The starting design is an 84-residue minibinder that lies against an ACT domain-containing protein from the PVC group of bacteria. Its second strand pairs with a strand of the target, its first strand adds side-chain contacts, and its first helix rests against a target helix and nearby loops.

Target sequence: MITAKHCKEVSVRVFNDIGILAQLTRIVADKGVNIRAAAAWVEDGNKGVVRLVTDDNLRAVDALRAHNYAPEEVNSVEVSMEHSPGMLSRVCEKIGNGGVNIQYLYASAPVSDETCLAVLSTDDNDRALVLLNQ

Starting binder sequence: SDKEAIIFIDFVEKDGKLHIESFTFVVKGNPKDIGEEADEIMELKDELEGKTLEEVLELLREFAKEAYEEFGYDVSFNISITKS

All structures and outcomes here are computed predictions, and none has been checked by experiment.

Binder Phe23, Phe25 and Val27 form backbone hydrogen bonds with target Ala109, Ala107 and Leu105, respectively. Binder Ile6, Val26 and Lys28 gather around target Trp41, while the binder helix makes contacts from Pro31 to Lys45. Each design below is made from, and compared with, the best binder so far, called the parent.

With F8I+I34L, predicted affinity decreases sharply. In the parent, Phe8 on the binder's first strand contacts target Leu21 and Ala40, and Ile34 on its helix sits against target Cys92, Ile102 and Leu105. The variant cannot be placed reliably on the target. Both replacements remain hydrophobic, which suggests that size or shape matters at one or both sites.

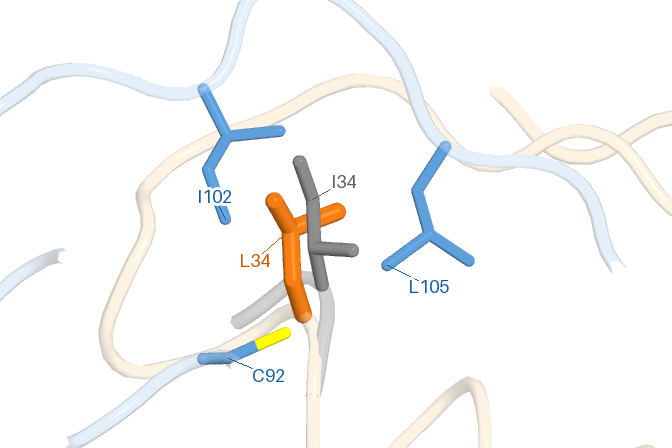
I34L beside target Cys92, Ile102 and Leu105, with the old side chain in gray, the new one in orange and target residues in blue. Dashes in these pictures mark polar contacts in a single prediction; the text counts only contacts that most of the models share.

The design E21N+F23S ranks far worse. On the binder's second strand, Glu21 only grazes target Val111, and Asn21 has no lasting contact. Ser23 keeps the backbone bond to target Ala109, but binder Lys45 loses its contact with that alanine. New contacts from binder Thr24 and Phe25 do not compensate. Removing the aromatic ring may loosen this end of the interface, although the two substitutions cannot be separated.

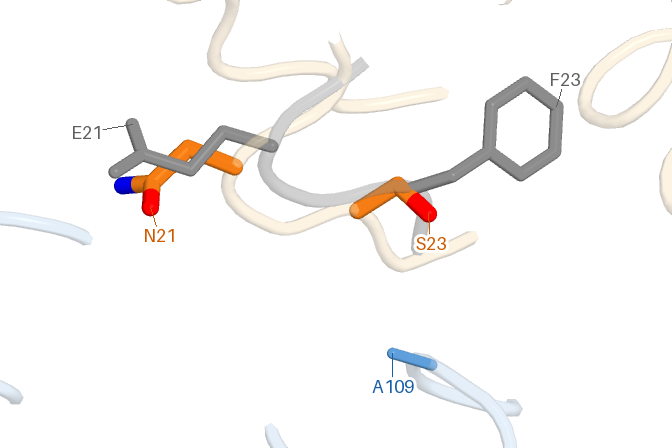
F23S and E21N, shown with target Ala109.

F23Y+E36D leaves predicted affinity about the same. Binder Tyr23 retains the backbone bond and also rests against target Ala109. On the helix, Asp36 forms a hydrogen bond to target Ser89, which Glu36 only brushed. These conservative changes preserve a ring and a negative charge, and their added contacts bring no net benefit.

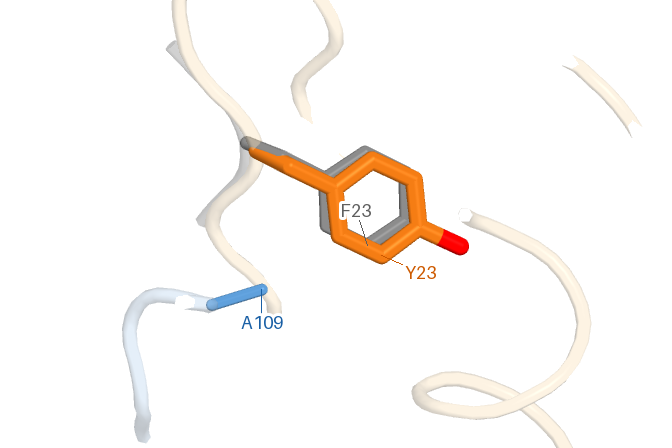
F23Y next to target Ala109.

The pair K28I+D39F is predicted to diminish binding greatly, and no dependable bound arrangement emerges. In the parent, binder Lys28 lies against target Trp41 and Tyr104. Binder Asp39 hydrogen-bonds to the backbone of target Leu88 and Ser89 and to the Ser89 side chain. A carboxylate suits the exposed amide groups near the start of a helix, and phenylalanine cannot replace those bonds. That is a plausible cause, though K28I may contribute.

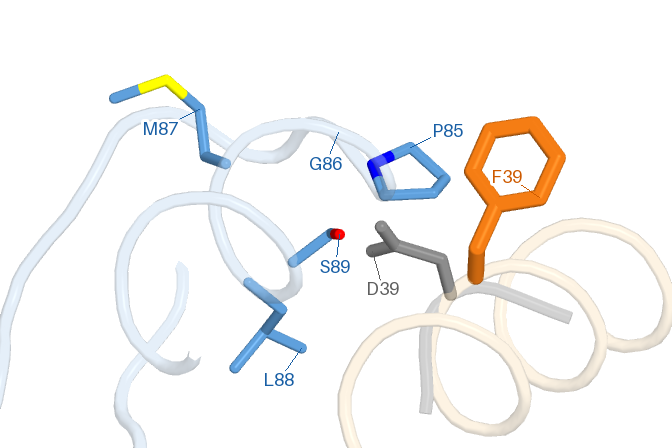
D39F with target Pro85, Gly86, Met87, Leu88 and Ser89.

Combining T24Q+F25L gives a design that ranks far worse. On the pairing strand, Gln24 touches target Ser108 but lacks the hydrogen bond that Thr24 made. Leu25 keeps both the backbone bond and the contact with target Ala107. Farther away, binder Pro31 loses target Gly96 and Ile102, suggesting that changes on the strand can alter how the helix sits.

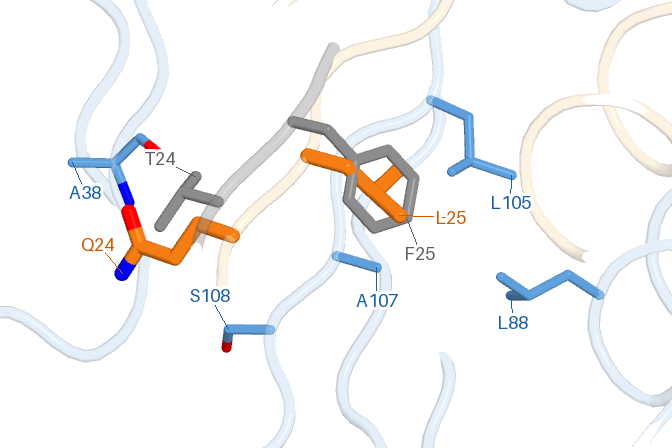
F25L and T24Q among target Ala38, Leu88, Leu105, Ala107 and Ser108.

With K45A, predicted affinity increases. Lys45 on the binder helix lay against target Ala109, whereas the shorter alanine hardly reaches it. A reduced contact does not itself explain the gain, but there may be an advantage in removing a long, charged side chain from beside a nonpolar residue. This design becomes the parent.

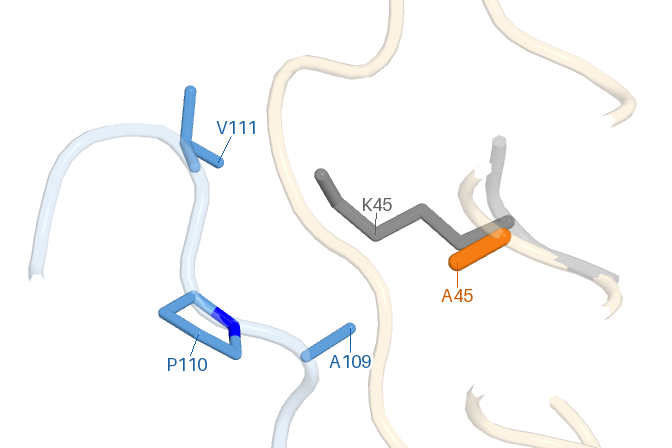
K45A near target Ala109, Pro110 and Val111.

The substitution T24V ranks about level with the new parent. Valine resembles threonine in shape but has no hydroxyl, so the hydrogen bond to target Ser108 gives way to glancing contacts with target Ala38, Ala39, Ala107 and Ser108. Binder Met42 also gains contact with target Leu88. The hydrogen bond appears dispensable, but with no improvement the parent keeps Thr24.

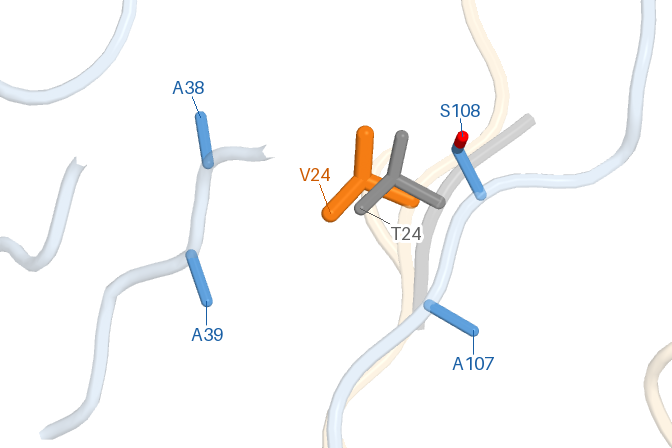
T24V with target Ala38, Ala39, Ala107 and Ser108.

F25V causes a large decrease in predicted affinity. Binder Phe25 both pairs with the backbone of target Ala107 and lies against that residue, and with valine no convincing complex is obtained. Valine generally favors strands and has the same backbone groups, so the likely deficit is the missing bulk of the ring, which may support the interface, the binder's own core, or both.

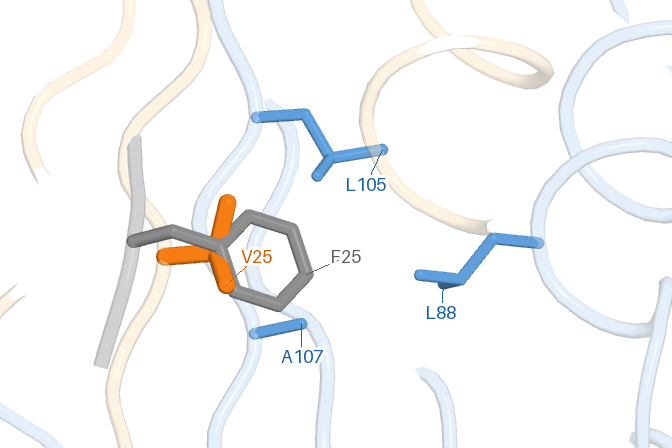
F25V facing target Leu88, Leu105 and Ala107.

The E37L design ranks worse. Neither glutamate nor leucine at this position on the binder helix makes a persistent contact with the target. Even so, binder Pro31 loses target Gly96 and Ile102, and binder Ile34 loses target Cys92. The effect seems indirect, perhaps a small shift of the helix when a charged residue becomes hydrophobic.

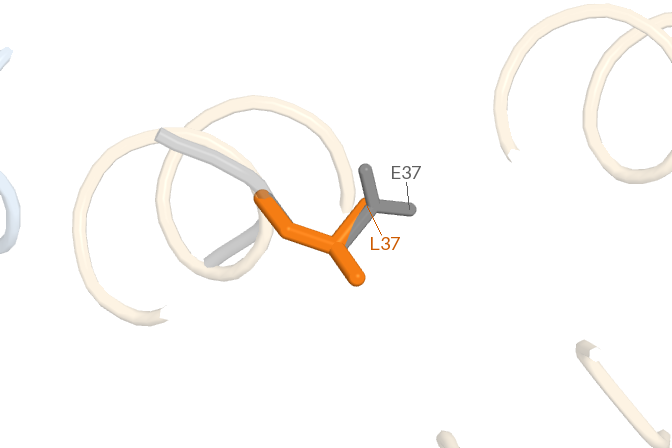
E37L on the binder, with no target residue near enough to draw.

For P31L+D39V, predicted affinity decreases steeply, and the binder's position on the target becomes uncertain. In the parent, Pro31 fits against target Gly96, Asn101 and Ile102, while Asp39 supplies hydrogen bonds at target Leu88 and Ser89. Leucine replaces a compact, rigid ring, and the valine side chain cannot accept hydrogen bonds. Either change could unseat the helix.

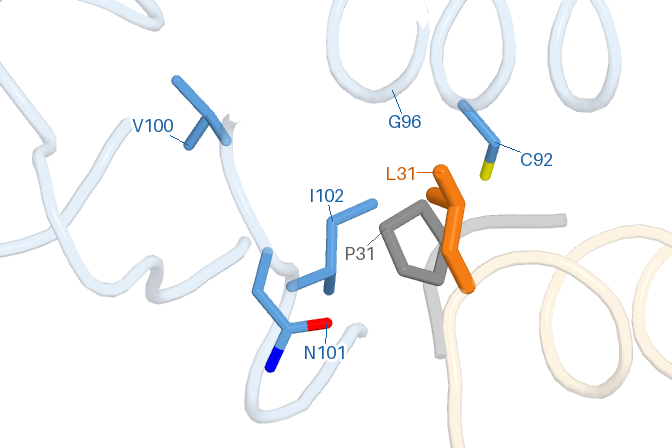
P31L amid target Cys92, Gly96, Val100, Asn101 and Ile102.

On its own, I34Y is predicted to diminish binding severely. Binder Ile34 occupied the hydrophobic patch formed by target Cys92, Ile102 and Leu105. Tyrosine keeps the Ile102 contact but reaches toward target Gln103 and Tyr104, forming a hydrogen bond to the Gln103 backbone. Meanwhile, binder Pro31 loses target Gly96, Asn101 and Ile102. The ring probably fits the patch poorly and displaces the start of the helix, a cost that the new bond does not repay.

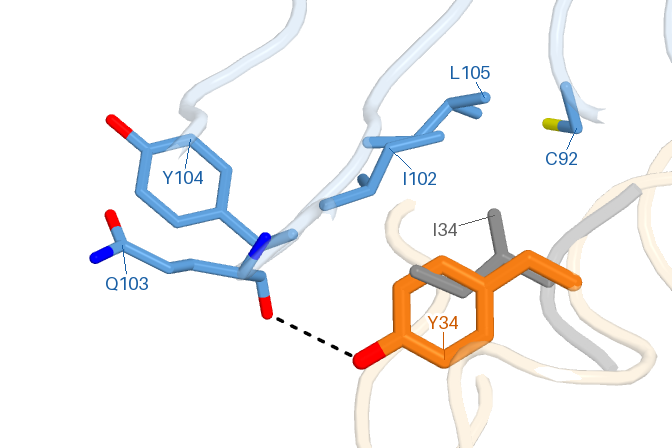
I34Y with target Cys92, Ile102, Gln103, Tyr104 and Leu105.

The pair K28F+A38G is predicted to boost binding. Binder Lys28 contacts target Trp41 in the parent, whereas Phe28 engages both Trp41 and Tyr104, aromatic partners well suited to a phenyl ring. On the binder helix, Gly38 retains only a faint contact with target Leu88. Binder Pro31 gains target Cys92 and binder Met42 gains target Met87. Binder Thr24 trades its hydrogen bond to target Ser108 for simple contact, and Asp39 loses packing against target Ser89 while keeping its hydrogen bonds. Aromatic packing, a resettled helix or both could explain the gain. Both substitutions join K45A in the parent.

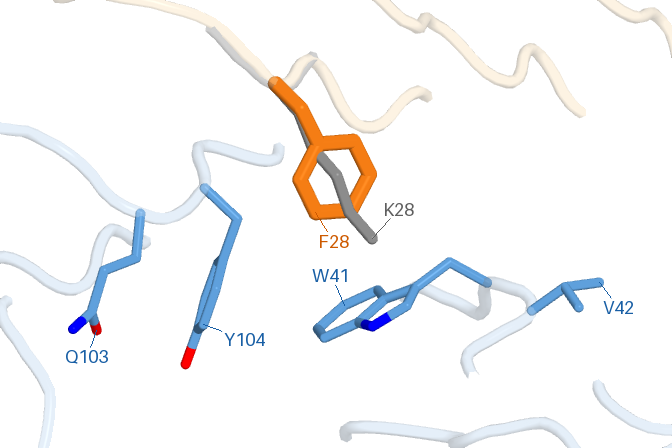
K28F beside target Trp41, Val42, Gln103 and Tyr104.

Made in this parent, T24V leaves the ranking essentially unchanged. Threonine and valine both rest against target Ser108. As before, a small branched side chain seems to serve at binder position 24, with or without a hydroxyl.

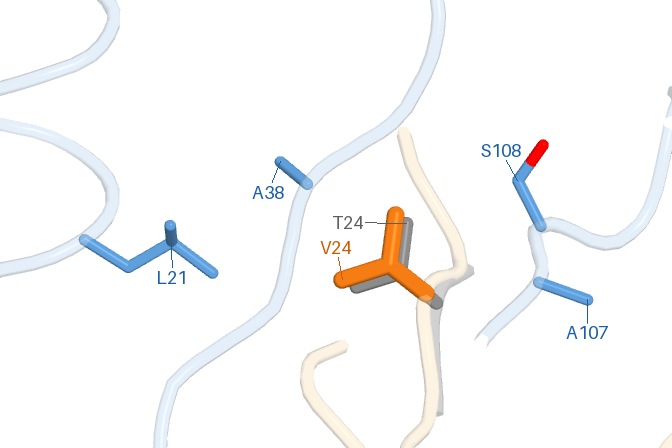
T24V near target Leu21, Ala38, Ala107 and Ser108.

D39R ranks far worse than the parent. Arginine reaches target Pro85 and still hydrogen-bonds to target Ser89, but it lacks aspartate's bonds to the backbone of Leu88 and Ser89. Binder Pro31, Glu36 and Met42 lose contacts as well. This single substitution supports what the earlier pairs suggested: the site favors a short hydrogen-bond acceptor, a role that the side chains of arginine, phenylalanine and valine cannot fill.

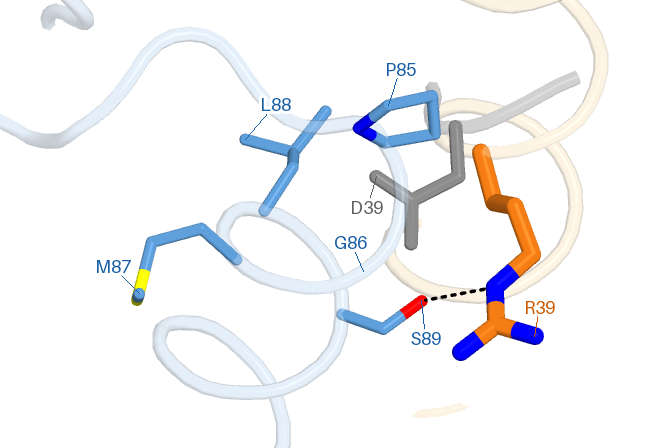
D39R alongside target Pro85, Gly86, Met87, Leu88 and Ser89.

With F25W, predicted affinity decreases. Tryptophan keeps the backbone bond and phenylalanine's contacts with target Leu88 and Ala107, and it adds target Leu105. Binder Val26 and Val27 also gain contacts. On the binder helix, however, Glu36 loses its backbone bond to target Ser89, and Met42 loses target Met87 and Ala109. The larger ring may improve packing along the strand at the helix's expense. Together with F25V, this points to a narrow size preference.

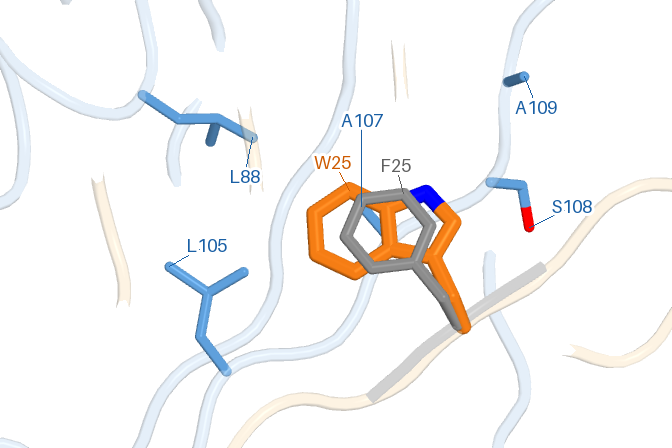
F25W among target Leu88, Leu105, Ala107, Ser108 and Ala109.

The charge reversal E36K has no appreciable effect on predicted affinity. Binder residue 36 bonds to target Ser89 through its backbone, and lysine does so just as glutamate did. Side-chain charge therefore seems to matter little here, and the parent retains Glu36.

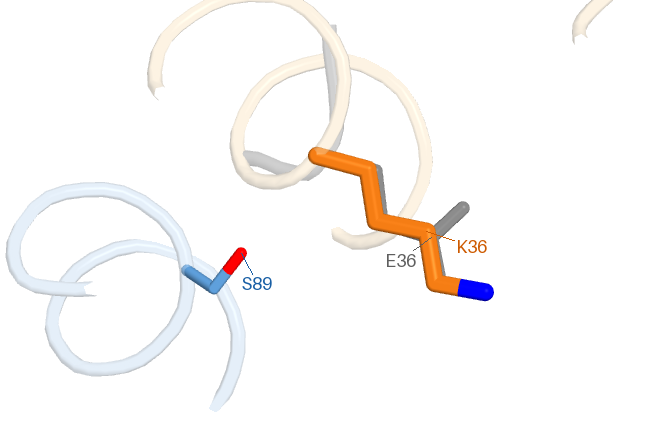
E36K next to target Ser89.

V27T+F28K is predicted to diminish binding. Binder Thr27 preserves the backbone pairing with target Leu105, but Lys28 gives up the contacts with target Trp41 and Tyr104 and only skims target Gln103. Binder Thr24 regains its hydrogen bond to target Ser108, while Pro31 loses target Asn101. The result is consistent with a useful role for Phe28, although the polar threonine may share responsibility.

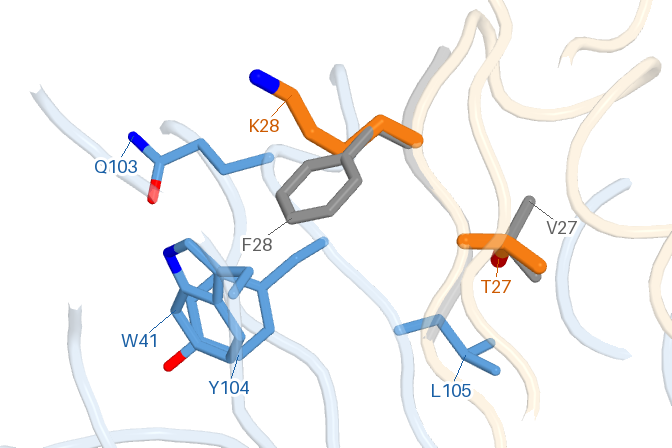
F28K and V27T with target Trp41, Gln103, Tyr104 and Leu105.

The design carrying V27G+G35A ranks much worse. Binder Gly27 still pairs with target Leu105. Ala35 contacts target Ser89 and Cys92 but lacks the backbone bond that Gly35 made to Ser89, and neighboring Glu36 loses its own. Contacts grow along the binder strand, while Pro31 and Met42 each lose a partner. Glycine may destabilize the strand, or the added methyl group may hold the helix away from the target.

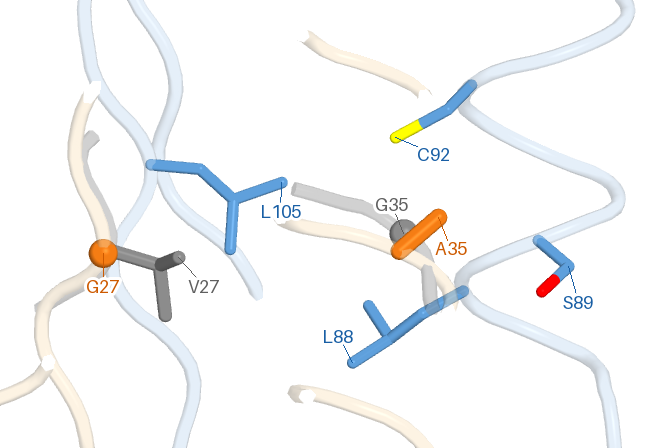
G35A and V27G near target Leu88, Ser89, Cys92 and Leu105.

With V27Y+I34W, predicted affinity decreases greatly, and no trustworthy binding mode is found. In the parent, binder Val27 pairs with target Leu105, and binder Ile34 meets that same leucine along with target Cys92 and Ile102. Two large rings probably overcrowd this region. That reading agrees with I34Y, though the share due to each substitution is unknown.

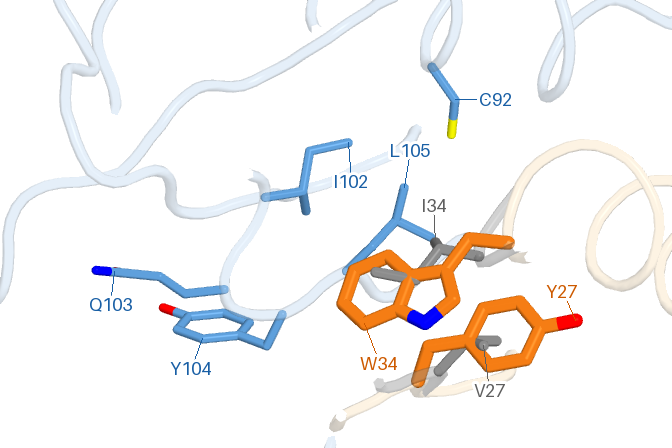
I34W and V27Y beside target Cys92, Ile102, Gln103, Tyr104 and Leu105.

The best design overall carries K28F+A38G+K45A. It ranks far better than the starting design, and its interface is predicted with confidence.

Final binder sequence: SDKEAIIFIDFVEKDGKLHIESFTFVVFGNPKDIGEEGDEIMELADELEGKTLEEVLELLREFAKEAYEEFGYDVSFNISITKS

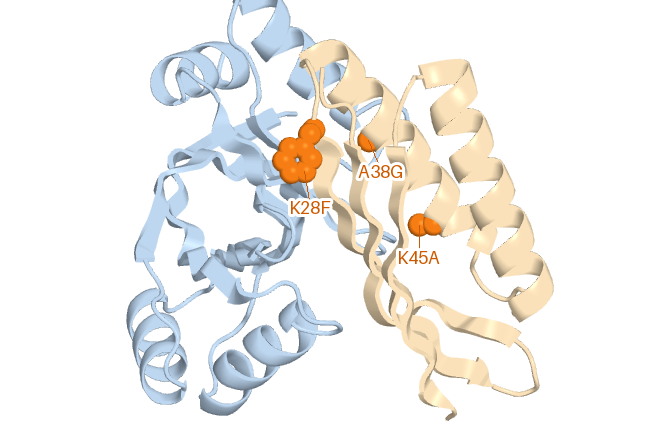
The whole final complex, with the target in pale blue, the binder in pale orange and the side chains that differ from the start as orange spheres.

For this target, the predictions favor a binder strand whose positions 23, 25 and 27 pair with the backbone of target Ala109, Ala107 and Leu105. The preferred side chains are phenylalanine or tyrosine at 23, threonine or valine at 24, phenylalanine at 25 and valine at 27. Binder Ile6, Val26 and Phe28 give target Trp41 nonpolar neighbors, with Phe28 also meeting target Tyr104, and binder Phe8 covers target Leu21 and Ala40. The preferences at binder positions 8, 23, 27 and 28 rest on paired substitutions, and positions 6 and 26 are untested.

On the binder helix, the predictions most clearly favor isoleucine at 34, against target Cys92, Ile102 and Leu105, and aspartate at 39, bonded to target Leu88 and Ser89. Binder Pro31 and Met42 flank these anchors with further contacts. Alanine is preferred to lysine at 45, and the best design has glycine at 35 and 38, though neither is tested alone. Changes to avoid are a much smaller or larger side chain at 25, an aromatic ring at 34, loss of the carboxylate at 39, and leucine at 37. Added contacts along the strand are not expected to help when they come at the cost of the helix's fit.